# Designing a nanobody against a Mesorhizobium DUF6894 protein

Our target is a DUF6894 domain-containing protein from an unclassified Mesorhizobium.

Target sequence: MPRYFFDFHNDGEESTDDEGSEWESQQDAIDEAVRALVEITRELLPGTQQKELALRVFDDARGPVATATIRFEVTT

Starting nanobody, numbered sequentially along the chain: QVQLVETGGGLVQPGGSLRLSCTASGFTLRFYTTTWYRQAPGKQRELVAVIAPLNGPTNYTDSVRGRFTISRDNTKNMVYLQMNSLKPEDTAVYYCNVYYNDSWGQGTQVTVSS

Predicted complex (target, then binder):
């Protein structure tokens, strides 16, 4: 199966995915990025006033595939 | 294909140690809450340990706190359960699971006996 890489962005901090994971299709990898990003928000959003999170998806040639982004804000 | 596989179980004497491994294929454990459960014969499946995504905290059921340690190796896409000071009461089949996964593997048998 093709391998995809998911680099993580958290308010300007970047975390590179050196291992990757295997997915049957590009769309399956994009769907995982969305699913994973939603899961991460449960841990990171409570207690914050502003947050920008993203997963950048790359194929096995490190070509960009997609970016899933959540921007969160509490205004008062 | 998303799968979780548990390994590392076995027979051990009281006071001994084992390290269980949870290996994921088809997704990245770094981004998910991973939980170890156990089920002894005739009992309900119970939570043992949990590790939150990324750099998130860990937590344990009271009966294992201080003896078991959950950890994650993101470079290998694995979650571990280090079990120390094992007791006969720890005898069970151990399962790992992630929040959104609605299926369970076969688990790994841990038997603590003299």
């Amino acid at each position: 199966m093709p391998r995809y890489f998911f680099d993580f962005h958290n308010d300007g901090e970047e975390s590179t995915d050196d291992e990757g994971s295997e997915w049957e299709s590009q769309q399956d990898a994009i769907d995982e990025a969305v699913r994973a990003l939603v899961e991460i928000t449960r841990e990171l959003l409570p207690g914050t006033q502003q947050k920008e999170l993203a997963l950048r998806v790359f194929d096995d040639a490190r070509g960009p595939v997609a970016t899933a982004t959540i921007r969160f804000e509490v205004t008062t | 294909q998303v799968q979780l596989v548990e390994t590392g179980g076995g027979l051990v004497q009281p006071g001994g140690s084992l390290r269980l491994s949870c290996t994921a294929s088809g997704f990245t454990l770094r981004f998910y809450t991973t939980t170890w459960y156990r089920q002894a014969p005739g009992k309900q499946r119970e939570l043992v340990a949990v590790i939150a995504p990324l750099n998130g905290p860990t937590n344990y059921t009271d009966s294992v706190r201080g003896r078991f340690t959950i950890s994650r190796d993101n470079t290998k896409n694995m979650v571990y359960l280090q079990m120390n000071s094992l007791k006969p009461e720890d005898t069970a089949v151990y399962y790992c699971n992630v929040y959104y996964n609605d299926s369970w593997g076969q688990g790994t048998q841990v038997t603590v006996s003299s």

All structures and binding effects here are computed estimates that experiments would need to confirm.

## 1. F31T

We begin in CDR1 with F31T, and predicted affinity is about the same. The binder's Phe31 rests on a hydrophobic patch formed by the target's Phe8, Ala36, Ile40 and Leu55. Threonine is smaller and more polar, and the variant cannot be placed reliably, so contacts don't explain the tie. The starting design remains the running best.

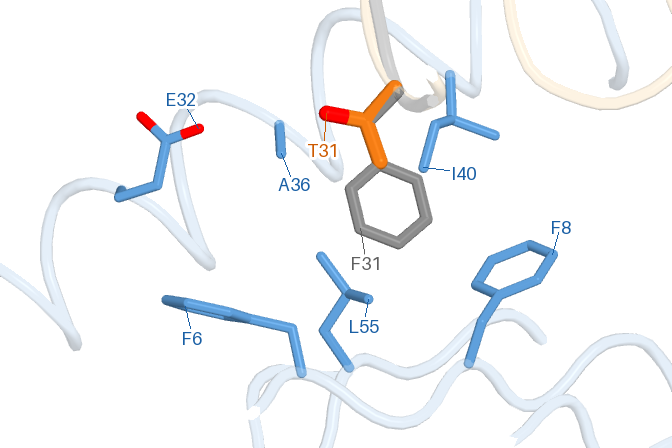
F31T laid onto the earlier design's pose, with the old side chain gray, the new one orange, and target residues including Phe8, Ala36, Ile40 and Leu55 blue. Only one of the repeated predictions is pictured each time, with dashes for its possible hydrogen bonds; the description keeps to bonds found in a majority of the models.

## 2. T33L

With T33L, also in CDR1, the nanobody is less likely to bind, by the model. Its Thr33 makes a hydrogen bond to Glu39 on the target's helix. The variant's position is uncertain, but leucine has no hydroxyl to offer that carboxylate, which may be the cost. We keep threonine.

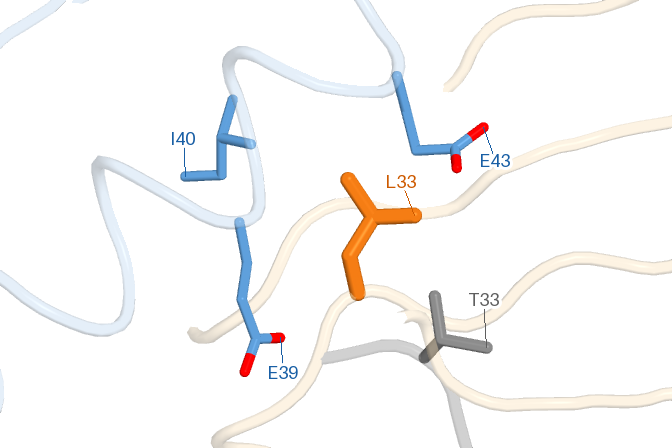
T33L beside the target's Glu39, Ile40 and Glu43.

## 3. Y32D

The change Y32D is expected to reduce affinity. Tyr32, in the binder's CDR1, hydrogen-bonds to the target's Glu32 and lies against Glu32, Ala36 and Glu39. No dependable pose emerges for aspartate, though a negative charge between those glutamates would plausibly be repelled. Tyrosine stays.

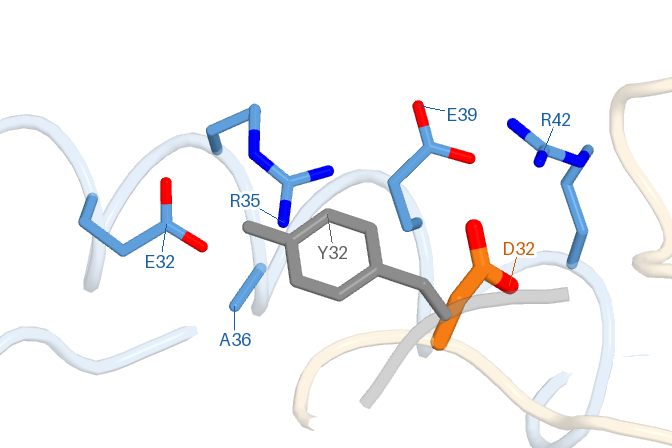
Y32D with the target's Glu32, Arg35, Ala36 and Glu39.

## 4. F27S and Y32Q

Now we pair F27S with Y32Q, and predicted affinity is lower. The binder gives up the Phe27 ring that touches the target's Trp23, along with the Tyr32 ring that lies along the helix. Either loss could matter, and the variant's pose is too uncertain to tell us more. We take neither change.

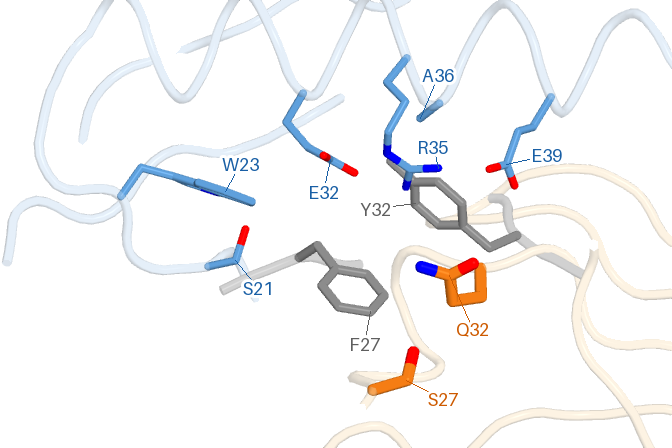
F27S and Y32Q near the target's Trp23, Glu32, Ala36 and Glu39.

## 5. F31L and P53T

Combining F31L with P53T, in CDR2, leaves predicted affinity roughly level. The binder's Leu31 holds the target's Ala36 and Leu55 and picks up Phe6, but loses Phe8 and Ile40. Thr53 meets Ile40, whereas proline met Glu43.

Elsewhere, the binder's Thr28 gains a hydrogen bond to the target's Ser21, and its Arg30 gains a salt bridge to Asp17 and a hydrogen bond to the Ser15 backbone. Gains and losses may simply cancel, and the running best stands.

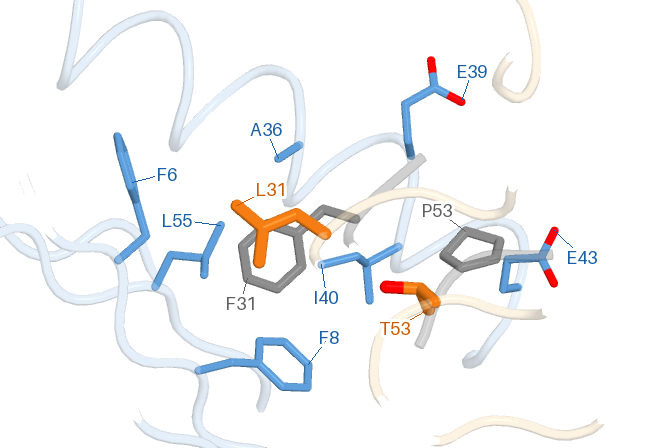
F31L and P53T among the target's Phe6, Phe8, Ala36, Ile40, Glu43 and Leu55.

## 6. A52E and P53K

A52E and P53K together make binding less likely, by the model. The original alanine and proline of CDR2 both sit against the target's Glu43. Glutamate could repel that residue and lysine could attract it, but we have no trustworthy pose and cannot separate their effects. Both are dropped.

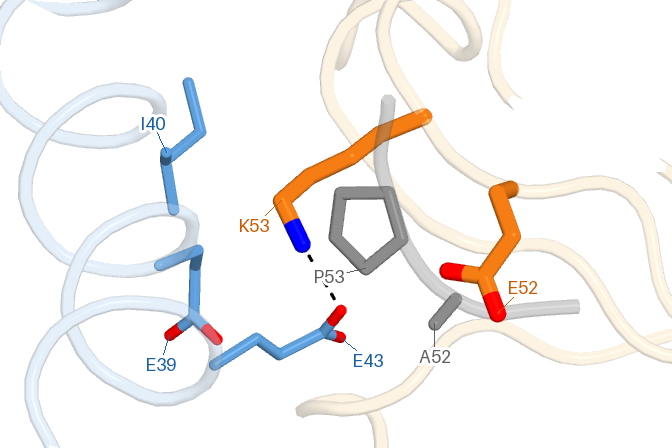
A52E and P53K facing the target's Glu39, Ile40 and Glu43.

## 7. A52E and Y99R

Next, A52E comes with Y99R in CDR3, and little change in affinity is expected. The binder's Ala52 touches the target's Glu43, while its Tyr99 leans on Glu39 and Arg42. Each new charge could meet attraction or repulsion on this mixed surface. The variant's placement is unresolved, so the tie goes unexplained and we keep the running best.

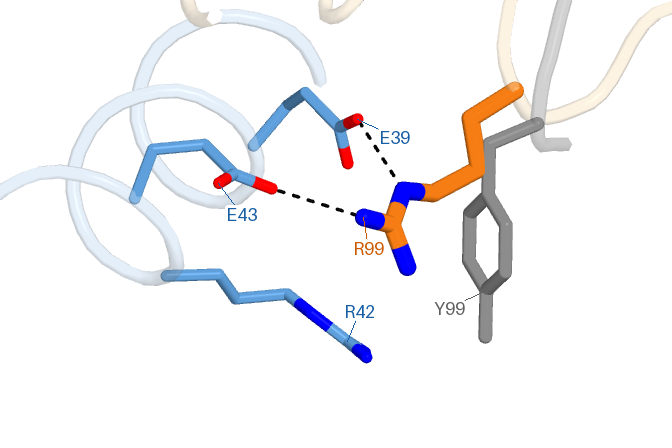
Y99R near the target's Glu39, Arg42 and Glu43.

## 8. R30L

For R30L, back in CDR1, predicted affinity is lower. The binder's Arg30 only brushes the target's Phe6, Phe8, Ser15, Thr16 and Asp17, and the leucine variant has no clear pose. Such light contact explains little, though step 5 suggests that arginine can make polar bonds here that leucine cannot. Arginine stays.

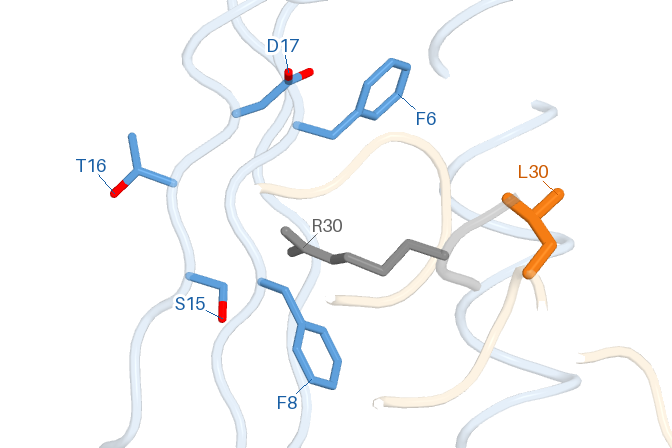
R30L with the target's Phe6, Phe8, Ser15, Thr16 and Asp17.

## 9. F31I

F31I is expected to reduce affinity. Isoleucine is hydrophobic, but it may cover the target's Phe8, Ala36, Ile40 and Leu55 less well than the binder's phenylalanine does. Yet the smaller threonine came out level, so size is not a sufficient explanation, and there is no reliable pose to consult. We retain phenylalanine.

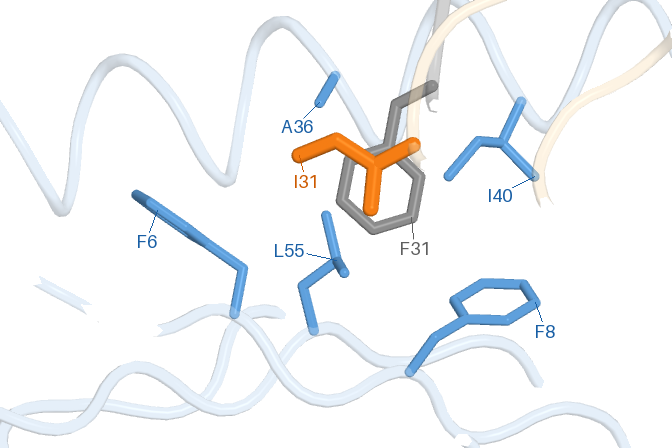
F31I at the target's Phe6, Phe8, Ala36, Ile40 and Leu55.

## 10. T28L

With T28L in CDR1, the nanobody is far more likely to bind, by the model. Its Thr28 only grazes the target's Asp17, Ser21 and Glu32. Leu28 nestles against Phe6 and Trp23, and its backbone hydrogen-bonds to Glu32. The target's Arg35 also gains hydrogen bonds to the binder's Gly26 backbone and to Tyr32, which now lies against it.

The likely lesson is that leucine reaches an underused aromatic surface and helps seat the whole loop. This becomes the running best.

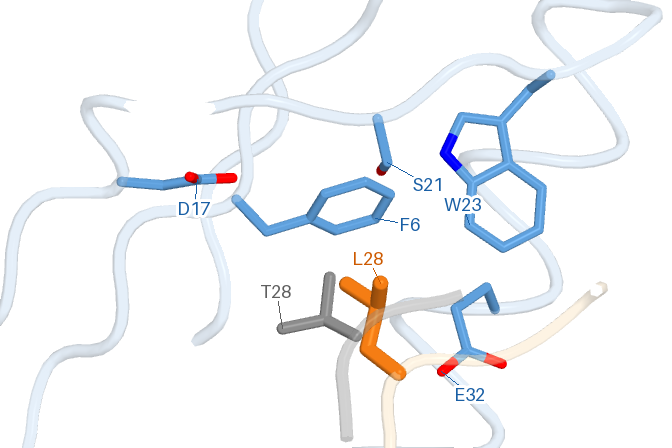
T28L with the target's Phe6, Asp17, Ser21, Trp23 and Glu32.

## 11. Y32K

On this new background we try Y32K, and predicted affinity is much lower. The binder's Tyr32 now spans the target's Glu32, Arg35, Ala36 and Glu39, with hydrogen bonds to Glu32, Arg35 and the Ala36 backbone. Lysine might seem suited to the glutamates, but the variant finds no convincing pose. A positive charge alone appears insufficient, and we leave lysine behind.

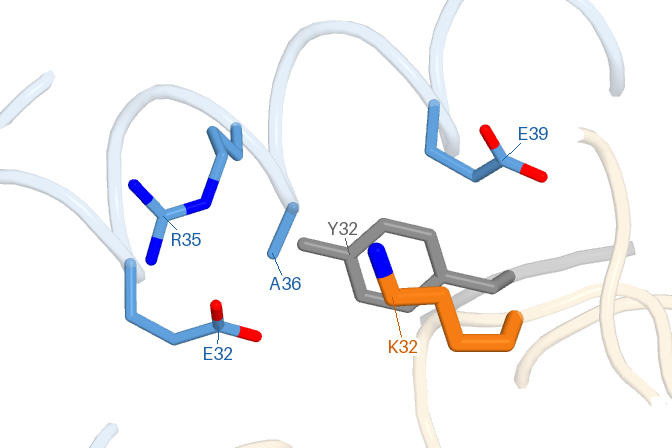
Y32K along the target's Glu32, Arg35, Ala36 and Glu39.

## 12. F31W

F31W is expected to leave affinity about where it is. In the running best, the binder's Phe31 contacts the target's Phe6, Ala36, Ile40 and Leu55. Tryptophan trades Phe6 for Phe8 and keeps the rest. Meanwhile, the binder's Arg30 loses a hydrogen bond to the target's Ser15, and Tyr32 loses its packing against Ala36. The patch seems to accept a larger ring without rewarding it, so Phe31 stays.

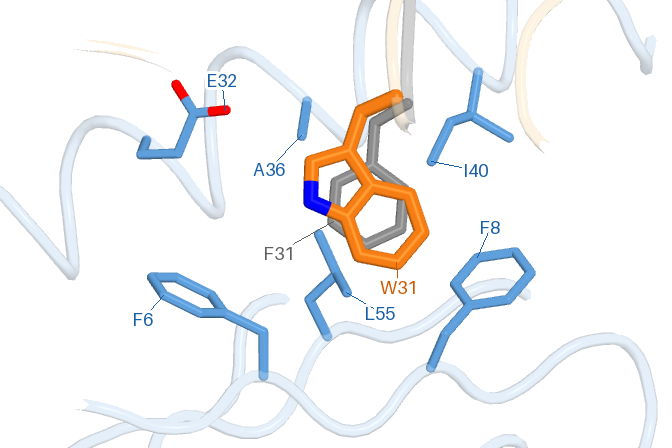
F31W among the target's Phe6, Phe8, Ala36, Ile40 and Leu55.

## 13. L54Y

The CDR2 change L54Y makes the design much less likely to bind, by the model. Leucine and tyrosine both rest on the target's Phe8, and the visible loss is the hydrogen bond from the binder's Arg30 to the target's Ser15. The bulkier ring may disturb its neighbors, though the contacts hardly account for so large an effect. We keep leucine.

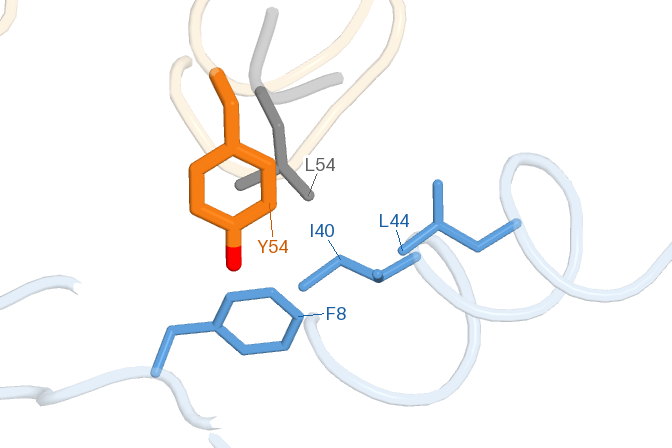
L54Y beside the target's Phe8, Ile40 and Leu44.

## 14. Y32A and Y99E

When we combine Y32A and Y99E, predicted affinity is essentially unchanged. The binder's Ala32 gives up tyrosine's hydrogen bonds and only skims the target's Arg35 and Glu39. Glu99 turns a packing contact with Arg42 into a salt bridge, but also approaches the like-charged Glu39.

The target's Arg35 now bonds to the binder's backbone at Phe31 instead of Gly26, and the binder's Leu54 gains contact with Ile40. These shifts may offset one another. Tyrosine at 32 appears dispensable in this combination, but the running best holds.

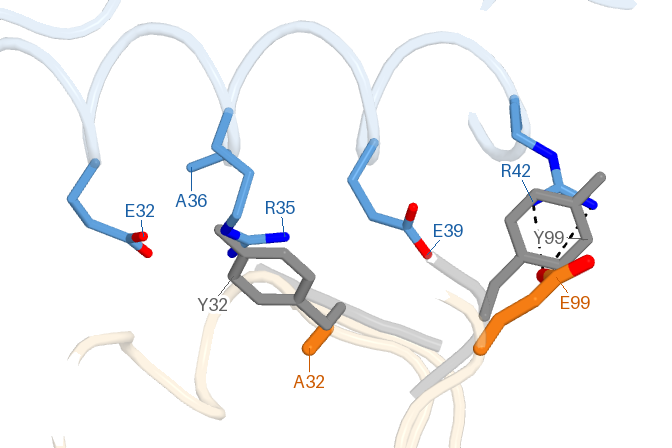
Y32A and Y99E with the target's Glu32, Arg35, Ala36, Glu39 and Arg42.

## 15. P53L and N55D

P53L and N55D, both in CDR2, are together expected to enhance affinity. Where the binder's Pro53 touches the target's Glu43, Leu53 extends across Glu39, Ile40 and Glu43. It can plausibly cover both the isoleucine and the nonpolar stems of the glutamates. The binder's residue 55 makes no lasting contact as either asparagine or aspartate.

The contacts point toward leucine, but this step cannot divide the credit. We carry both changes into the new running best.

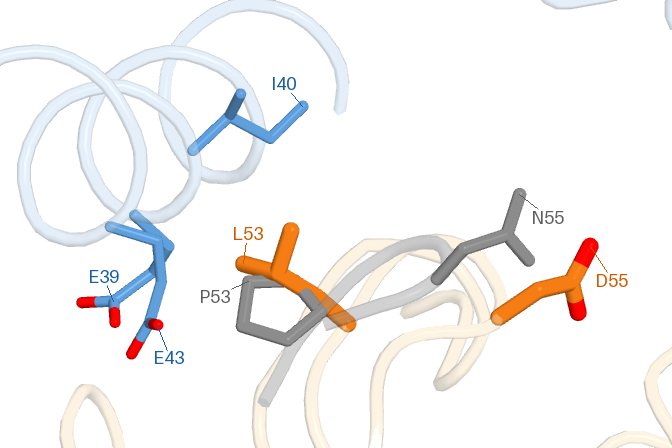
P53L and N55D near the target's Glu39, Ile40 and Glu43.

## 16. Y32R

Now comes Y32R, and predicted affinity is higher. The binder's Arg32 replaces tyrosine's hydrogen bond to the target's Glu32 with a salt bridge and still lies against Glu39, although it lets go of Ala36 and sits near the positive Arg35. The binder's Leu28 gains packing against Glu32. In CDR3, Tyr100 moves from the target's Arg35 to Arg42, which Tyr99 releases.

Why does arginine differ from lysine? Its flat guanidinium group may pair better with the carboxylate, but CDR2 has also changed since step 11, so the comparison is imperfect. Arg32 joins the running best.

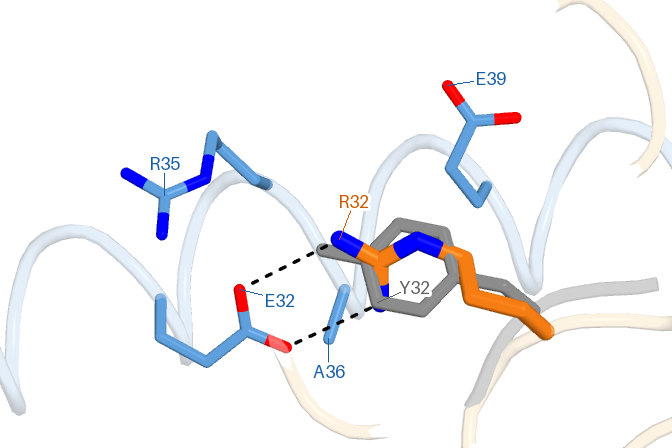
Y32R with the target's Glu32, Arg35, Ala36 and Glu39.

## 17. L28F and Y99V

The pair L28F and Y99V is expected to reduce affinity sharply. The binder's Phe28 keeps the target's Phe6 and the backbone hydrogen bond to Glu32, but exchanges packing on Trp23 and Glu32 for Ser21. The binder's residue 99 has only glancing contact with Glu39 and Glu43, before and after. A poorer fit at 28 is the natural suspect, though valine could affect CDR3 itself. Neither change is kept.

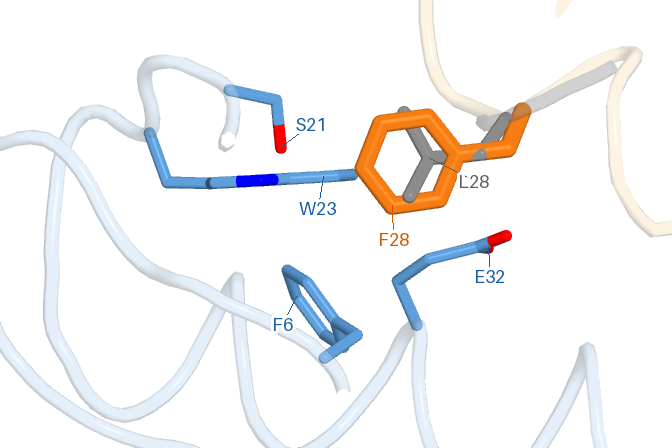
L28F near the target's Phe6, Ser21, Trp23 and Glu32.

## 18. L54Y and Y99R

With L54Y and Y99R, the design is less likely to bind, by the model. The binder's Tyr54 adds the target's Ser15 to its Phe8 contact, and Arg99 forms a salt bridge with Glu43, which tyrosine hardly reached. Arg32 gains contact with the target's Ala36.

The binder's Arg30, however, loses its hydrogen bonds to Ser15 and to the backbones of Phe6 and Ser15, pairing with Asp17 instead. This echoes step 13 and suggests that Tyr54 unsettles Arg30, at a cost the new salt bridges don't repay. We drop both changes.

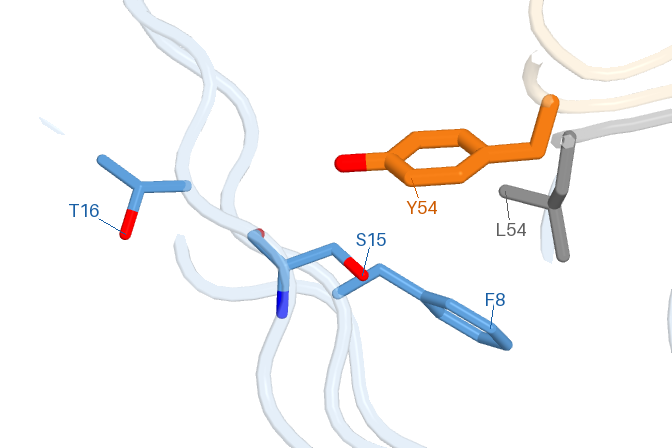
L54Y with the target's Phe8, Ser15 and Thr16.

## 19. F31D

For F31D, predicted affinity is far lower. The binder's Phe31 covers the target's Phe6, Ala36, Ile40 and Leu55. Aspartate yields no credible pose, but burying a carboxylate there would probably mean shedding water with no charged partner to compensate. Phenylalanine stays.

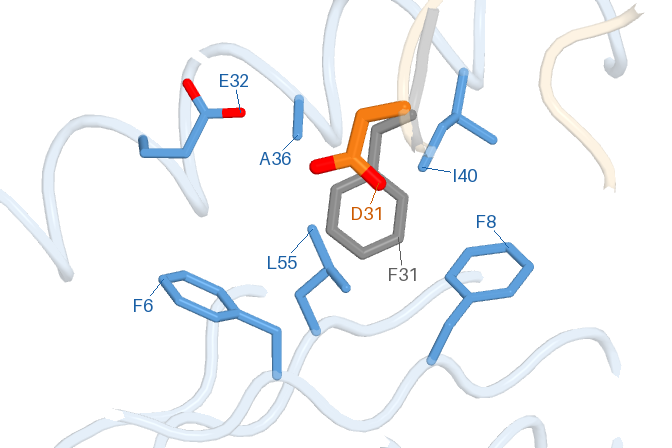
F31D laid onto the earlier design's pose, with the target's Phe6, Phe8, Ala36, Ile40 and Leu55.

## What this target wants from a binder

The best design comes from step 16 and carries T28L, Y32R, P53L and N55D. Its interface is modelled with confidence, and its predicted affinity is much higher than that of the starting nanobody.

Final sequence: QVQLVETGGGLVQPGGSLRLSCTASGFLLRFRTTTWYRQAPGKQRELVAVIALLDGPTNYTDSVRGRFTISRDNTKNMVYLQMNSLKPEDTAVYYCNVYYNDSWGQGTQVTVSS

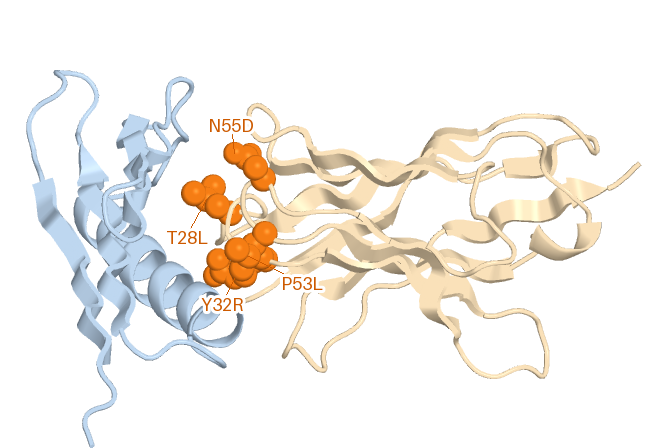
The whole final complex, with the target pale blue, the binder pale orange and the side chains that differ from the start as orange spheres.

The predictions favor a binder anchored by CDR1. Above all, they favor leucine at 28, against the target's Phe6 and Trp23. At 31, phenylalanine or tryptophan suits the patch around Ala36, Ile40 and Leu55, although threonine's early tie warns against a strict size rule. In CDR2, they favor leucine at 54 on the target's Phe8 and, tested only alongside Asp55, leucine at 53 on Ile40 and Glu43.

Around this hydrophobic core, the predictions favor specific polar partners. The binder's Arg32 pairs with the target's Glu32, its Arg30 bonds to Ser15 and nearby backbone, and its Thr33 ends up bonding to Glu43. The binder's Gly26 backbone meets the target's Arg35, while Tyr100 on Arg42 and framework Thr75 on Glu19 complete the interface.

On the binder, the predictions argue against aspartate or isoleucine at 31, aspartate or lysine at 32, leucine at 30 or 33, and tyrosine at 54. Phenylalanine at 28 is suspect too, though never tested alone. No variant with a charge at 99 improves predicted affinity, even when it forms a salt bridge, so judge each new contact together with those it displaces.